The target is the lumazine-binding protein from Sphingobacterium.

Target sequence: MILNTYLEAVTVGSIDLNKFLFADDFQYSNVNNNDRAGKKEYIKFLKANKGNKYDCRSSYEILSQDGKVCVAKATMAFDNFTRVDYITLNQGKDGWKVSKVETTYP

Starting nanobody (VHH), numbered sequentially along the chain: QVQLVESGGGLVQAGDSLRLSCAASGLTIGYVDMGWFRQAPGREREFVASIVAFGHTTYGTDSVKGRFAISRDNAKNTMYLQMNSLKPEDTAVYYCAAGAGSSRASSWRYWGQGTQVTVSS

Structure prediction before any mutation:
């Protein structure tokens, strides 16, 4: 459920849900080049892409779930490259939120 | 209102270098995917290179990858294409594009007007 919302936010650009989707201590990184962003910057990135639909096939799989922590792998396959997000979700008092996204380009 | 304006094209000889610029307004290039396409007479637009918001770069062919480099200057809101070791087959109108980038031109939302690059032998 929340992973579908994340993929929709990234690939379709839903702005209003993005603030509630991410934990306050959220961290993004591109593992290949060490680019990093906090919650505020990643939401600015998503807002700037409102209306920019990614031309990719997307899917996800749950890699592990251990009580209040979930790790998932989201794959966004473009015709000429693939983006893979490793997504950490934590369950807090306000429900599940995305706390970390680590992007690779295999 | 988004505008993309290419510059830096011209007539050069085979082996020369040329740097194209794409000045953007109405969007922040650091937050969107940016790309270069080219179109030779009688051909469809061809993907040249792209750079995603967080720095991943992609090139259309191995020949371009070894000779061309895409980059950006976020402070100037400008994307560049450095073209080295130019060949006559690089002759084309070069277009900058912005949006959700793939190698397919139809997936890009915003386009510039183009700048002509002509490489004589």
């Amino acid at each position: 459920m929340i992973l579908n919302t994340y993929l929709e936010a990234v690939t379709v650009g839903s702005i209003d849900l993005n603030k509630f989707l991410f934990a306050d201590d959220f961290q993004y990184s591109n593992v290949n080049n060490n680019d990093r962003a906090g919650k505020k910057e990643y939401i600015k990135f998503l807002k700037a892409n409102k209306g920019n639909k990614y031309d990719c096939r997307s899917s996800y799989e749950i890699l592990s779930q251990d009580g209040k922590v979930c790790v998932a792998k989201a794959t966004m396959a473009f015709d000429n490259f693939t983006r893979v997000d490793y997504i950490t979700l934590n369950q807090g008092k306000d429900g599940w939120k995305v706390s970390k996204v680590e992007t690779t380009y295999p | 209102q988004v505008q993309l304006v290419e510059s830096g094209g011209g007539l050069v000889q085979a082996g020369d270098s040329l740097r194209l610029s794409c000045a953007a307004s109405g969007l922040t290039i650091g937050y969107v995917d940016m790309g270069w396409f080219r179109q030779a007479p009688g051909r469809e637009r061809e993907f040249v290179a792209s750079i995603v918001a967080f720095g991943h770069t992609t090139y259309g062919t191995d020949s371009v990858k070894g000779r061309f480099a895409i980059s950006r200057d976020n402070a100037k809101n400008t994307m560049y294409l450095q073209m080295n070791s130019l060949k006559p087959e690089d002759t084309a109108v070069y277009y900058c594009a912005a949006g959700a980038g793939s190698s397919r031109a139809s997936s890009w939302r915003y386009w510039g007007q183009g700048t002509q690059v002509t490489v004589s032998s």

All structures and outcomes below are computed rather than measured, so they are plausible predictions that remain untested.

## Design 1: V32T/G55N/T58V

With V32T/G55N/T58V, predicted binding goes up. In CDR2, binder G55 only grazes target N33 and D35, whereas asparagine hydrogen-bonds to both, and V58 settles against target F81, which threonine hardly reaches. In CDR1, T32 gives up valine's packing on target A48. Binder V52 also gains contact with target F81, and A53 a backbone hydrogen bond to target Y105. The gain plausibly comes from CDR2, though no edit is isolated, and all three are carried forward.

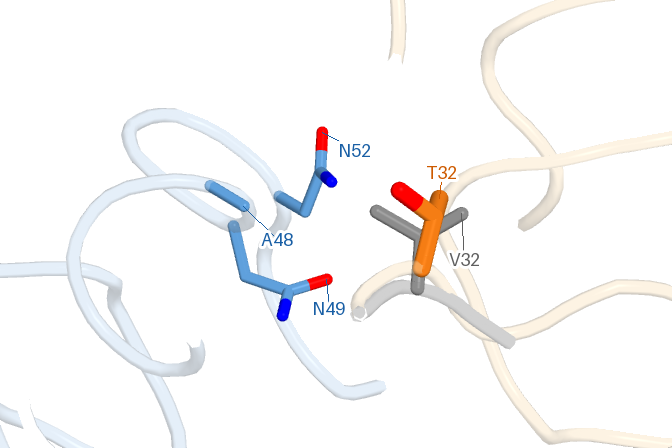
V32T beside target A48, N49 and N52, with the old side chain gray, the new one orange and the target's residues blue. Dashes in these pictures mark polar contacts in a single prediction; only those that persist from model to model count as bonds in the text.

## Design 2: V58E/G99D

V58E/G99D is predicted to leave the binder holding the target less tightly than the best design so far. E58 still meets target F81, and D99 in CDR3 gains a hydrogen bond to target N52. However, binder V52 loses target F81, and hydrogen bonds to target Y105 and K50 disappear. A charge against an aromatic ring may be part of the cost. Neither edit is kept.

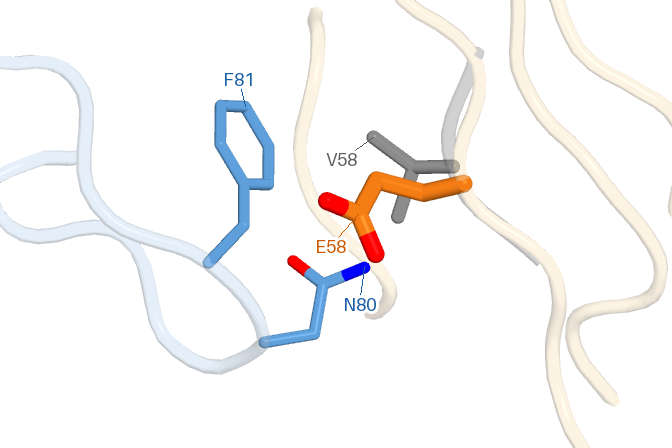
V58E beside target N80 and F81.

## Design 3: D33N/V52L

D33N/V52L registers as a predicted improvement on the best design so far. L52 lies against target F81 and Y105, as valine does, while binder N33 gives up aspartate's hydrogen bond and packing with target Y54. The contacts do not explain the gain, although leucine may fit the aromatic surface better, or removing a charge beside it may help. Both edits are carried forward.

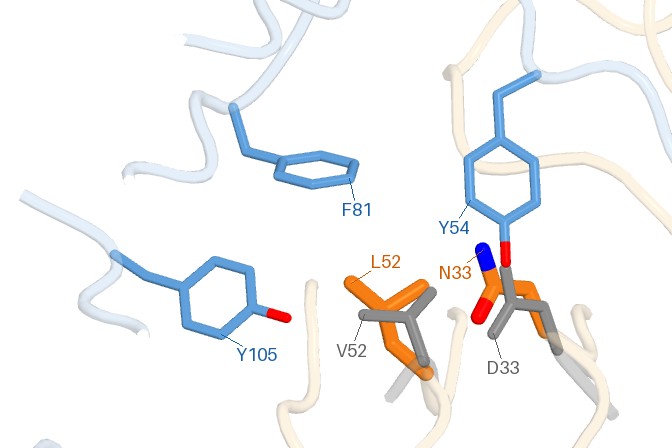
V52L and D33N beside target Y54, F81 and Y105.

## Design 4: F54V/R109E

As a result of F54V/R109E, expected affinity falls sharply, and the binder can no longer be placed reliably. Binder F54 ordinarily rests among target Y28, A37, Y42 and F45, a site that valine is probably too small to fill. R109 hydrogen-bonds to target N52 and the backbone of G51, and glutamate cannot replace it as a donor. Either loss could be responsible, and both edits are dropped.

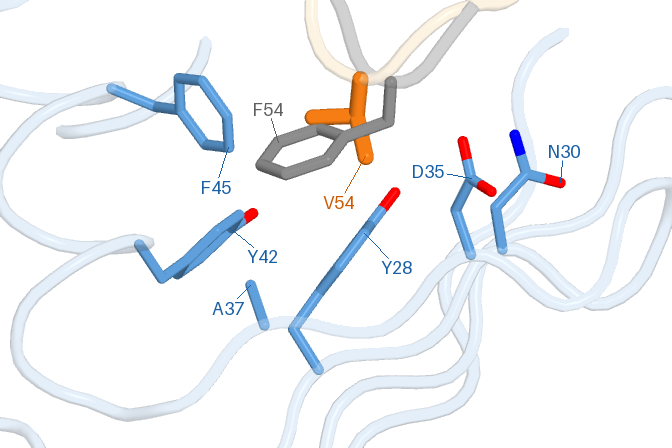
F54V beside target Y28, N30, D35, A37, Y42 and F45.

## Design 5: S102L/S107Y

All told, the S102L/S107Y variant is predicted to bind far more weakly. L102 touches target D55 and F78 but lacks serine's hydrogen bond to D55, while Y107 extends beyond D55 to target K53 and Y54. Nearby, binder S103 loses its backbone hydrogen bond to target D79, and R104 its salt bridge to D55. The larger side chains seem to disturb CDR3's polar network, and both serines stay.

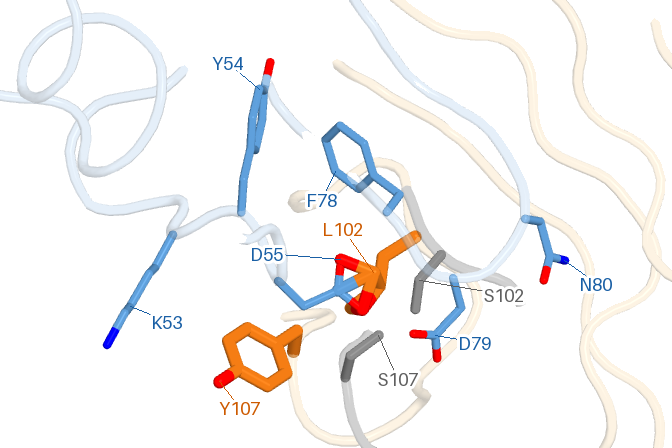
S102L and S107Y beside target K53, Y54, D55, F78, D79 and N80.

## Design 6: Y31L/S102T/Y110L

With Y31L/S102T/Y110L, computed binding drops steeply. L31 keeps most of tyrosine's contacts along the target helix but no longer reaches E41. T102 has a hydroxyl yet misses the hydrogen bond to target D55, and L110 loses a marginal contact with target N52. Binder S107 and R109 also release target D55 and G51, respectively. Several small losses may be adding up, and the edits are discarded.

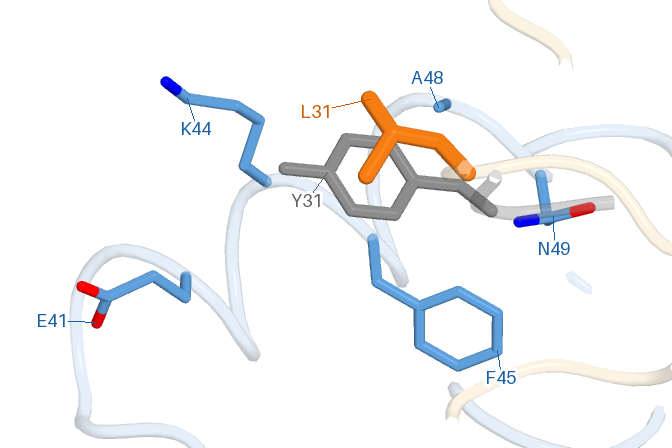
Y31L beside target E41, K44, F45, A48 and N49.

## Design 7: S107L/Y110N

S107L/Y110N is expected to leave the binder less tightly bound. L107 lies against target D55 just as serine does, and N110 gives up only a faint contact with target N52. The clearer losses are elsewhere: binder Y31 leaves target A48, L52 leaves target Y105, and S103 loses its backbone bond to target D79. This suggests a shift in how the binder sits. Neither edit is retained.

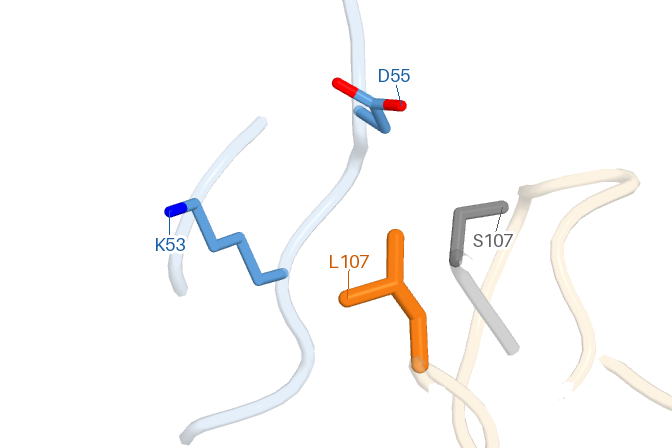
S107L beside target K53 and D55.

## Design 8: T32Y/A53P

T32Y/A53P marks a computed advance on the best design so far. Y32 packs against target N49 and N52, which threonine only brushes, and P53 keeps alanine's contact with target F45. Binder G99 and A100 gain backbone hydrogen bonds to target N52 and D55, respectively, and S107 also bonds to D55, although R109 loses its bond to N52. Tyrosine may fill a gap while proline stiffens CDR2, but their contributions cannot be separated. Both are carried forward.

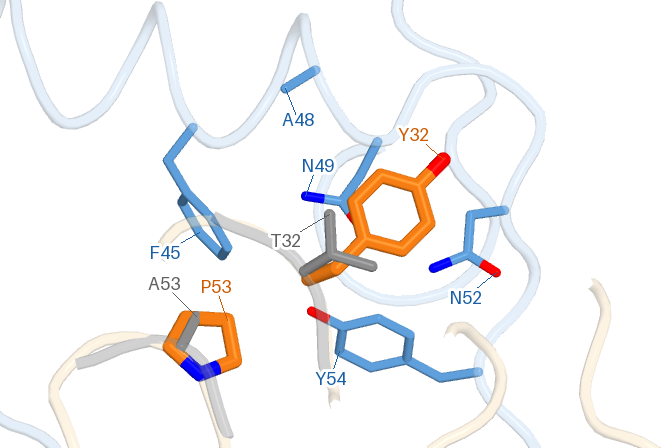
T32Y and A53P beside target F45, A48, N49, N52 and Y54.

## Design 9: Y31L/Y32T/S103D

Following Y31L/Y32T/S103D, predicted affinity decreases greatly, and no dependable model of the complex emerges. The edits remove both CDR1 rings, which together cover target residues from E41 to N52. They also put a negative charge where binder S103 hydrogen-bonds to the acidic target D79. Lost packing and repulsion could both contribute, and the variant is set aside.

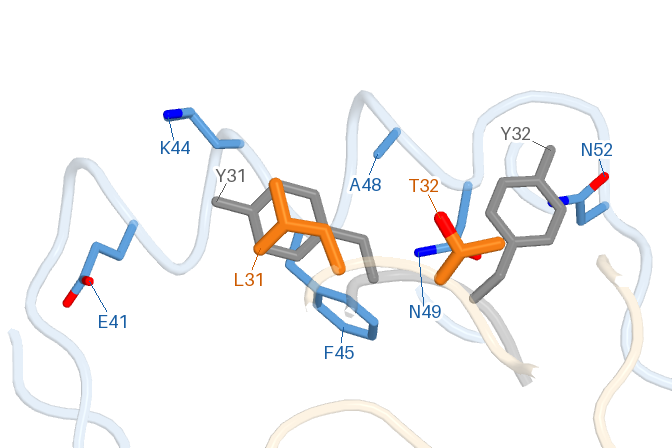
Y31L and Y32T beside target E41, K44, F45, A48, N49 and N52.

## Design 10: Y31S/G99S

Overall, the Y31S/G99S variant is modelled as binding much more weakly. Binder Y31 lies along target E41, K44, F45 and A48 with a backbone hydrogen bond to N49, whereas serine merely skims this helix, presumably because it is too short. S99 loses glycine's backbone bond to target N52, and the neighbouring A100 loses its bond to target D55. Neither edit is kept.

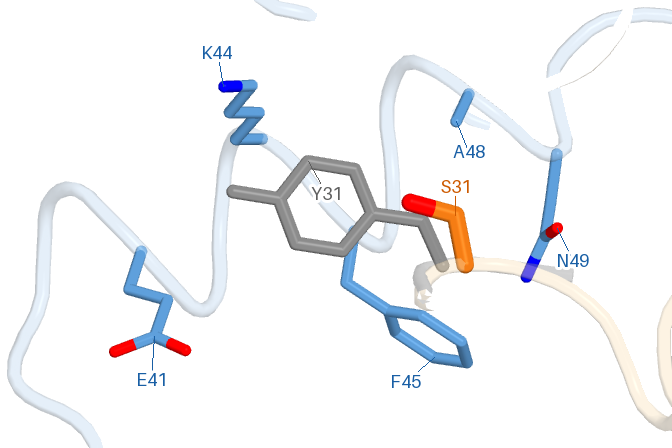
Y31S beside target E41, K44, F45, A48 and N49.

## Design 11: N33H/N55V/S103D

Under N33H/N55V/S103D, predicted binding goes down markedly. Binder position 33 exchanges its contact with target Y54 for one with F78. V55 makes backbone bonds to target N30 and N33 but loses asparagine's bond to D35. D103 sits close to target D79, replacing serine's hydrogen bonds to it with a likely repulsion. Binder R104 gains a salt bridge to D79, evidently too little to compensate, and all three edits are dropped.

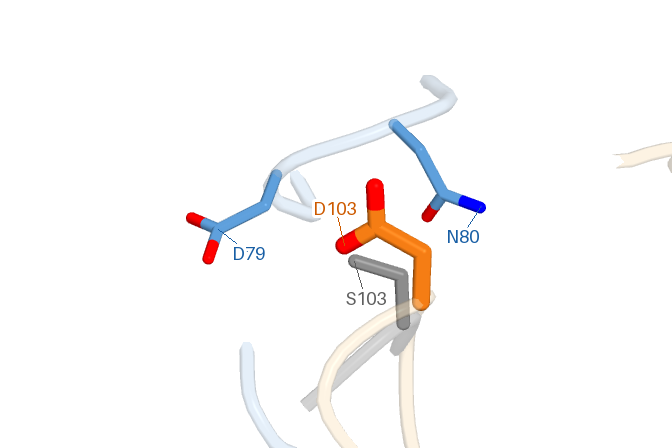
S103D beside target D79 and N80.

## Design 12: Y31N/P53L/H56R

Y31N/P53L/H56R is predicted to leave the binder far less tightly bound, with its position on the target uncertain. The replaced residues all lie against target rings: Y31 and P53 against F45, and H56 against Y105. Shrinking the first, enlarging the second and charging the third could each upset the fit, but there are no reliable new contacts to show which matters. The edits are rejected.

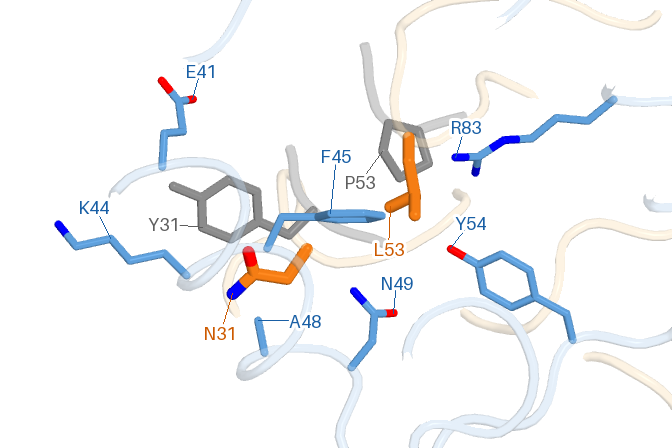
Y31N and P53L, with the variant laid onto the earlier design's pose, beside target E41, K44, F45, A48, N49, Y54 and R83.

## Design 13: N33D/L52I

N33D/L52I registers as a large predicted regression from the best design so far. I52 keeps target F81 but loses Y105, and D33 scarcely meets target Y54, against which asparagine now packs. Binder Y31 loses target E41, and Y32 loses target N49 and N52. The restored charge may unsettle CDR1, consistent with design 3, but position 52 changes in both cases. Neither edit is adopted.

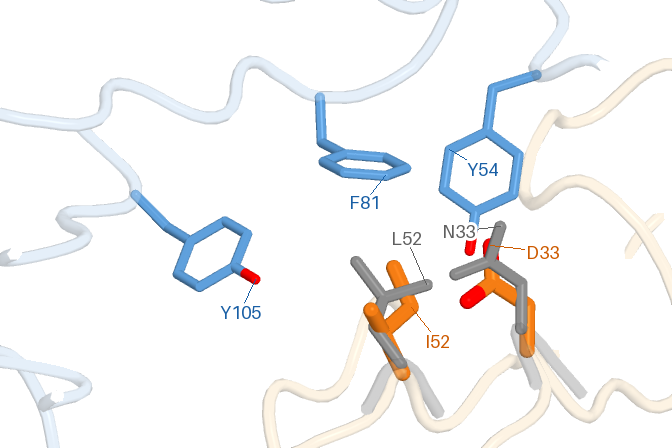
L52I and N33D beside target Y54, F81 and Y105.

## Design 14: N33M/L52V

After N33M/L52V, expected affinity roughly holds. M33 reaches target F78 and F81 as well as Y54, and V52 preserves leucine's contacts with target F81 and Y105. The wider packing brings no clear net benefit, so the edits may each be neutral or may offset one another. The best design so far keeps its N33 and L52.

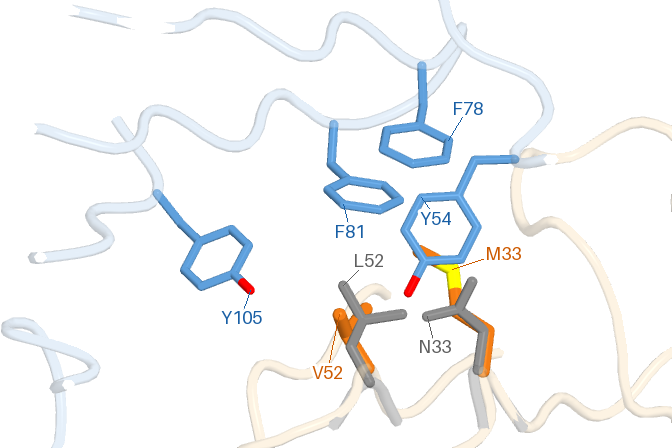
N33M and L52V beside target Y54, F78, F81 and Y105.

## Design 15: Y32I/S102M

Taken together, Y32I/S102M gives much weaker computed binding. I32 only grazes target N49 and N52, and M102 trades serine's hydrogen bond to target D55 for packing against F78 and F81. Binder G99 and A100 lose their backbone bonds to the target, and binder N33 leaves target Y54. The added hydrophobic contact appears a poor exchange for these interactions, and both edits are discarded.

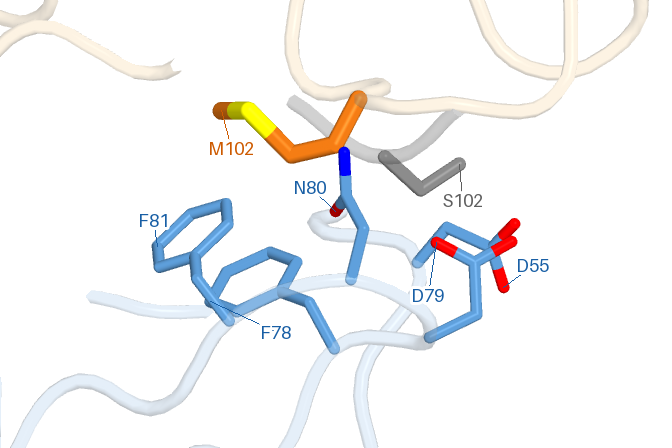
S102M beside target D55, F78, D79, N80 and F81.

## Design 16: G101D/S107N

With G101D/S107N, modelled binding falls a long way. D101 presses a charged side chain against target F78 and F81, which glycine hardly touches, and N107 loses serine's hydrogen bond and packing with target D55. Binder S102 gains a bond to target D79, but binder Y32 and N33 lose their packing. The cost may thus spread from CDR3 to CDR1, and neither edit is kept.

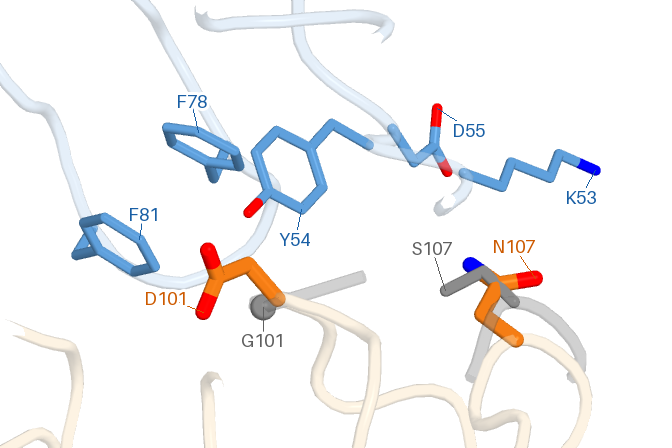
G101D and S107N beside target K53, Y54, D55, F78 and F81.

## What the predictions favor

The best design overall is design 8, which is predicted to bind far better than the start and differs from it by V32Y/D33N/V52L/A53P/G55N/T58V.

Final sequence: QVQLVESGGGLVQAGDSLRLSCAASGLTIGYYNMGWFRQAPGREREFVASILPFNHTVYGTDSVKGRFAISRDNAKNTMYLQMNSLKPEDTAVYYCAAGAGSSRASSWRYWGQGTQVTVSS

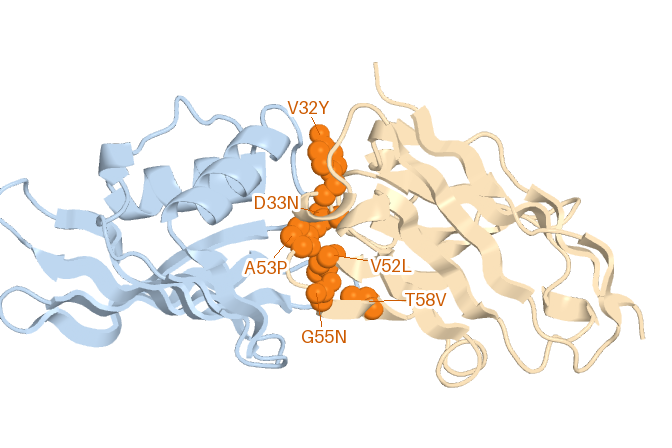
The whole final complex, with the target pale blue, the binder pale orange and the side chains that differ from the start as orange spheres.

Because every design combines edits, preferences at single positions are inferences. Around the target's helix, the predictions favor aromatic side chains: binder Y31 along E41, K44, F45 and A48, binder Y32 against N49 and N52, and binder F54 among Y28, A37, Y42 and F45. Beside them, the compact P53 meets target F45, and N55 supplies a hydrogen bond to target D35.

At the aromatic patch formed by target Y54, F78, F81 and Y105, they favor uncharged partners. These are asparagine with leucine, or methionine with valine, at binder positions 33 and 52, together with H56 and V58.

In CDR3, they favor small residues that hydrogen-bond through backbone or hydroxyl: G99 to target N52, A100, S102 and S107 to target D55, and S103 to target D79. Binder R104 adds a salt bridge to target D55, and R109 a bond to the backbone of target G51.

The predictions weigh against shrinking the rings at binder positions 31, 32 and 54, enlarging the serines at 102 and 107, and placing acidic side chains near target D79 or the aromatic patch. Extra packing in CDR3 is disfavored when it comes at the expense of that loop's hydrogen bonds.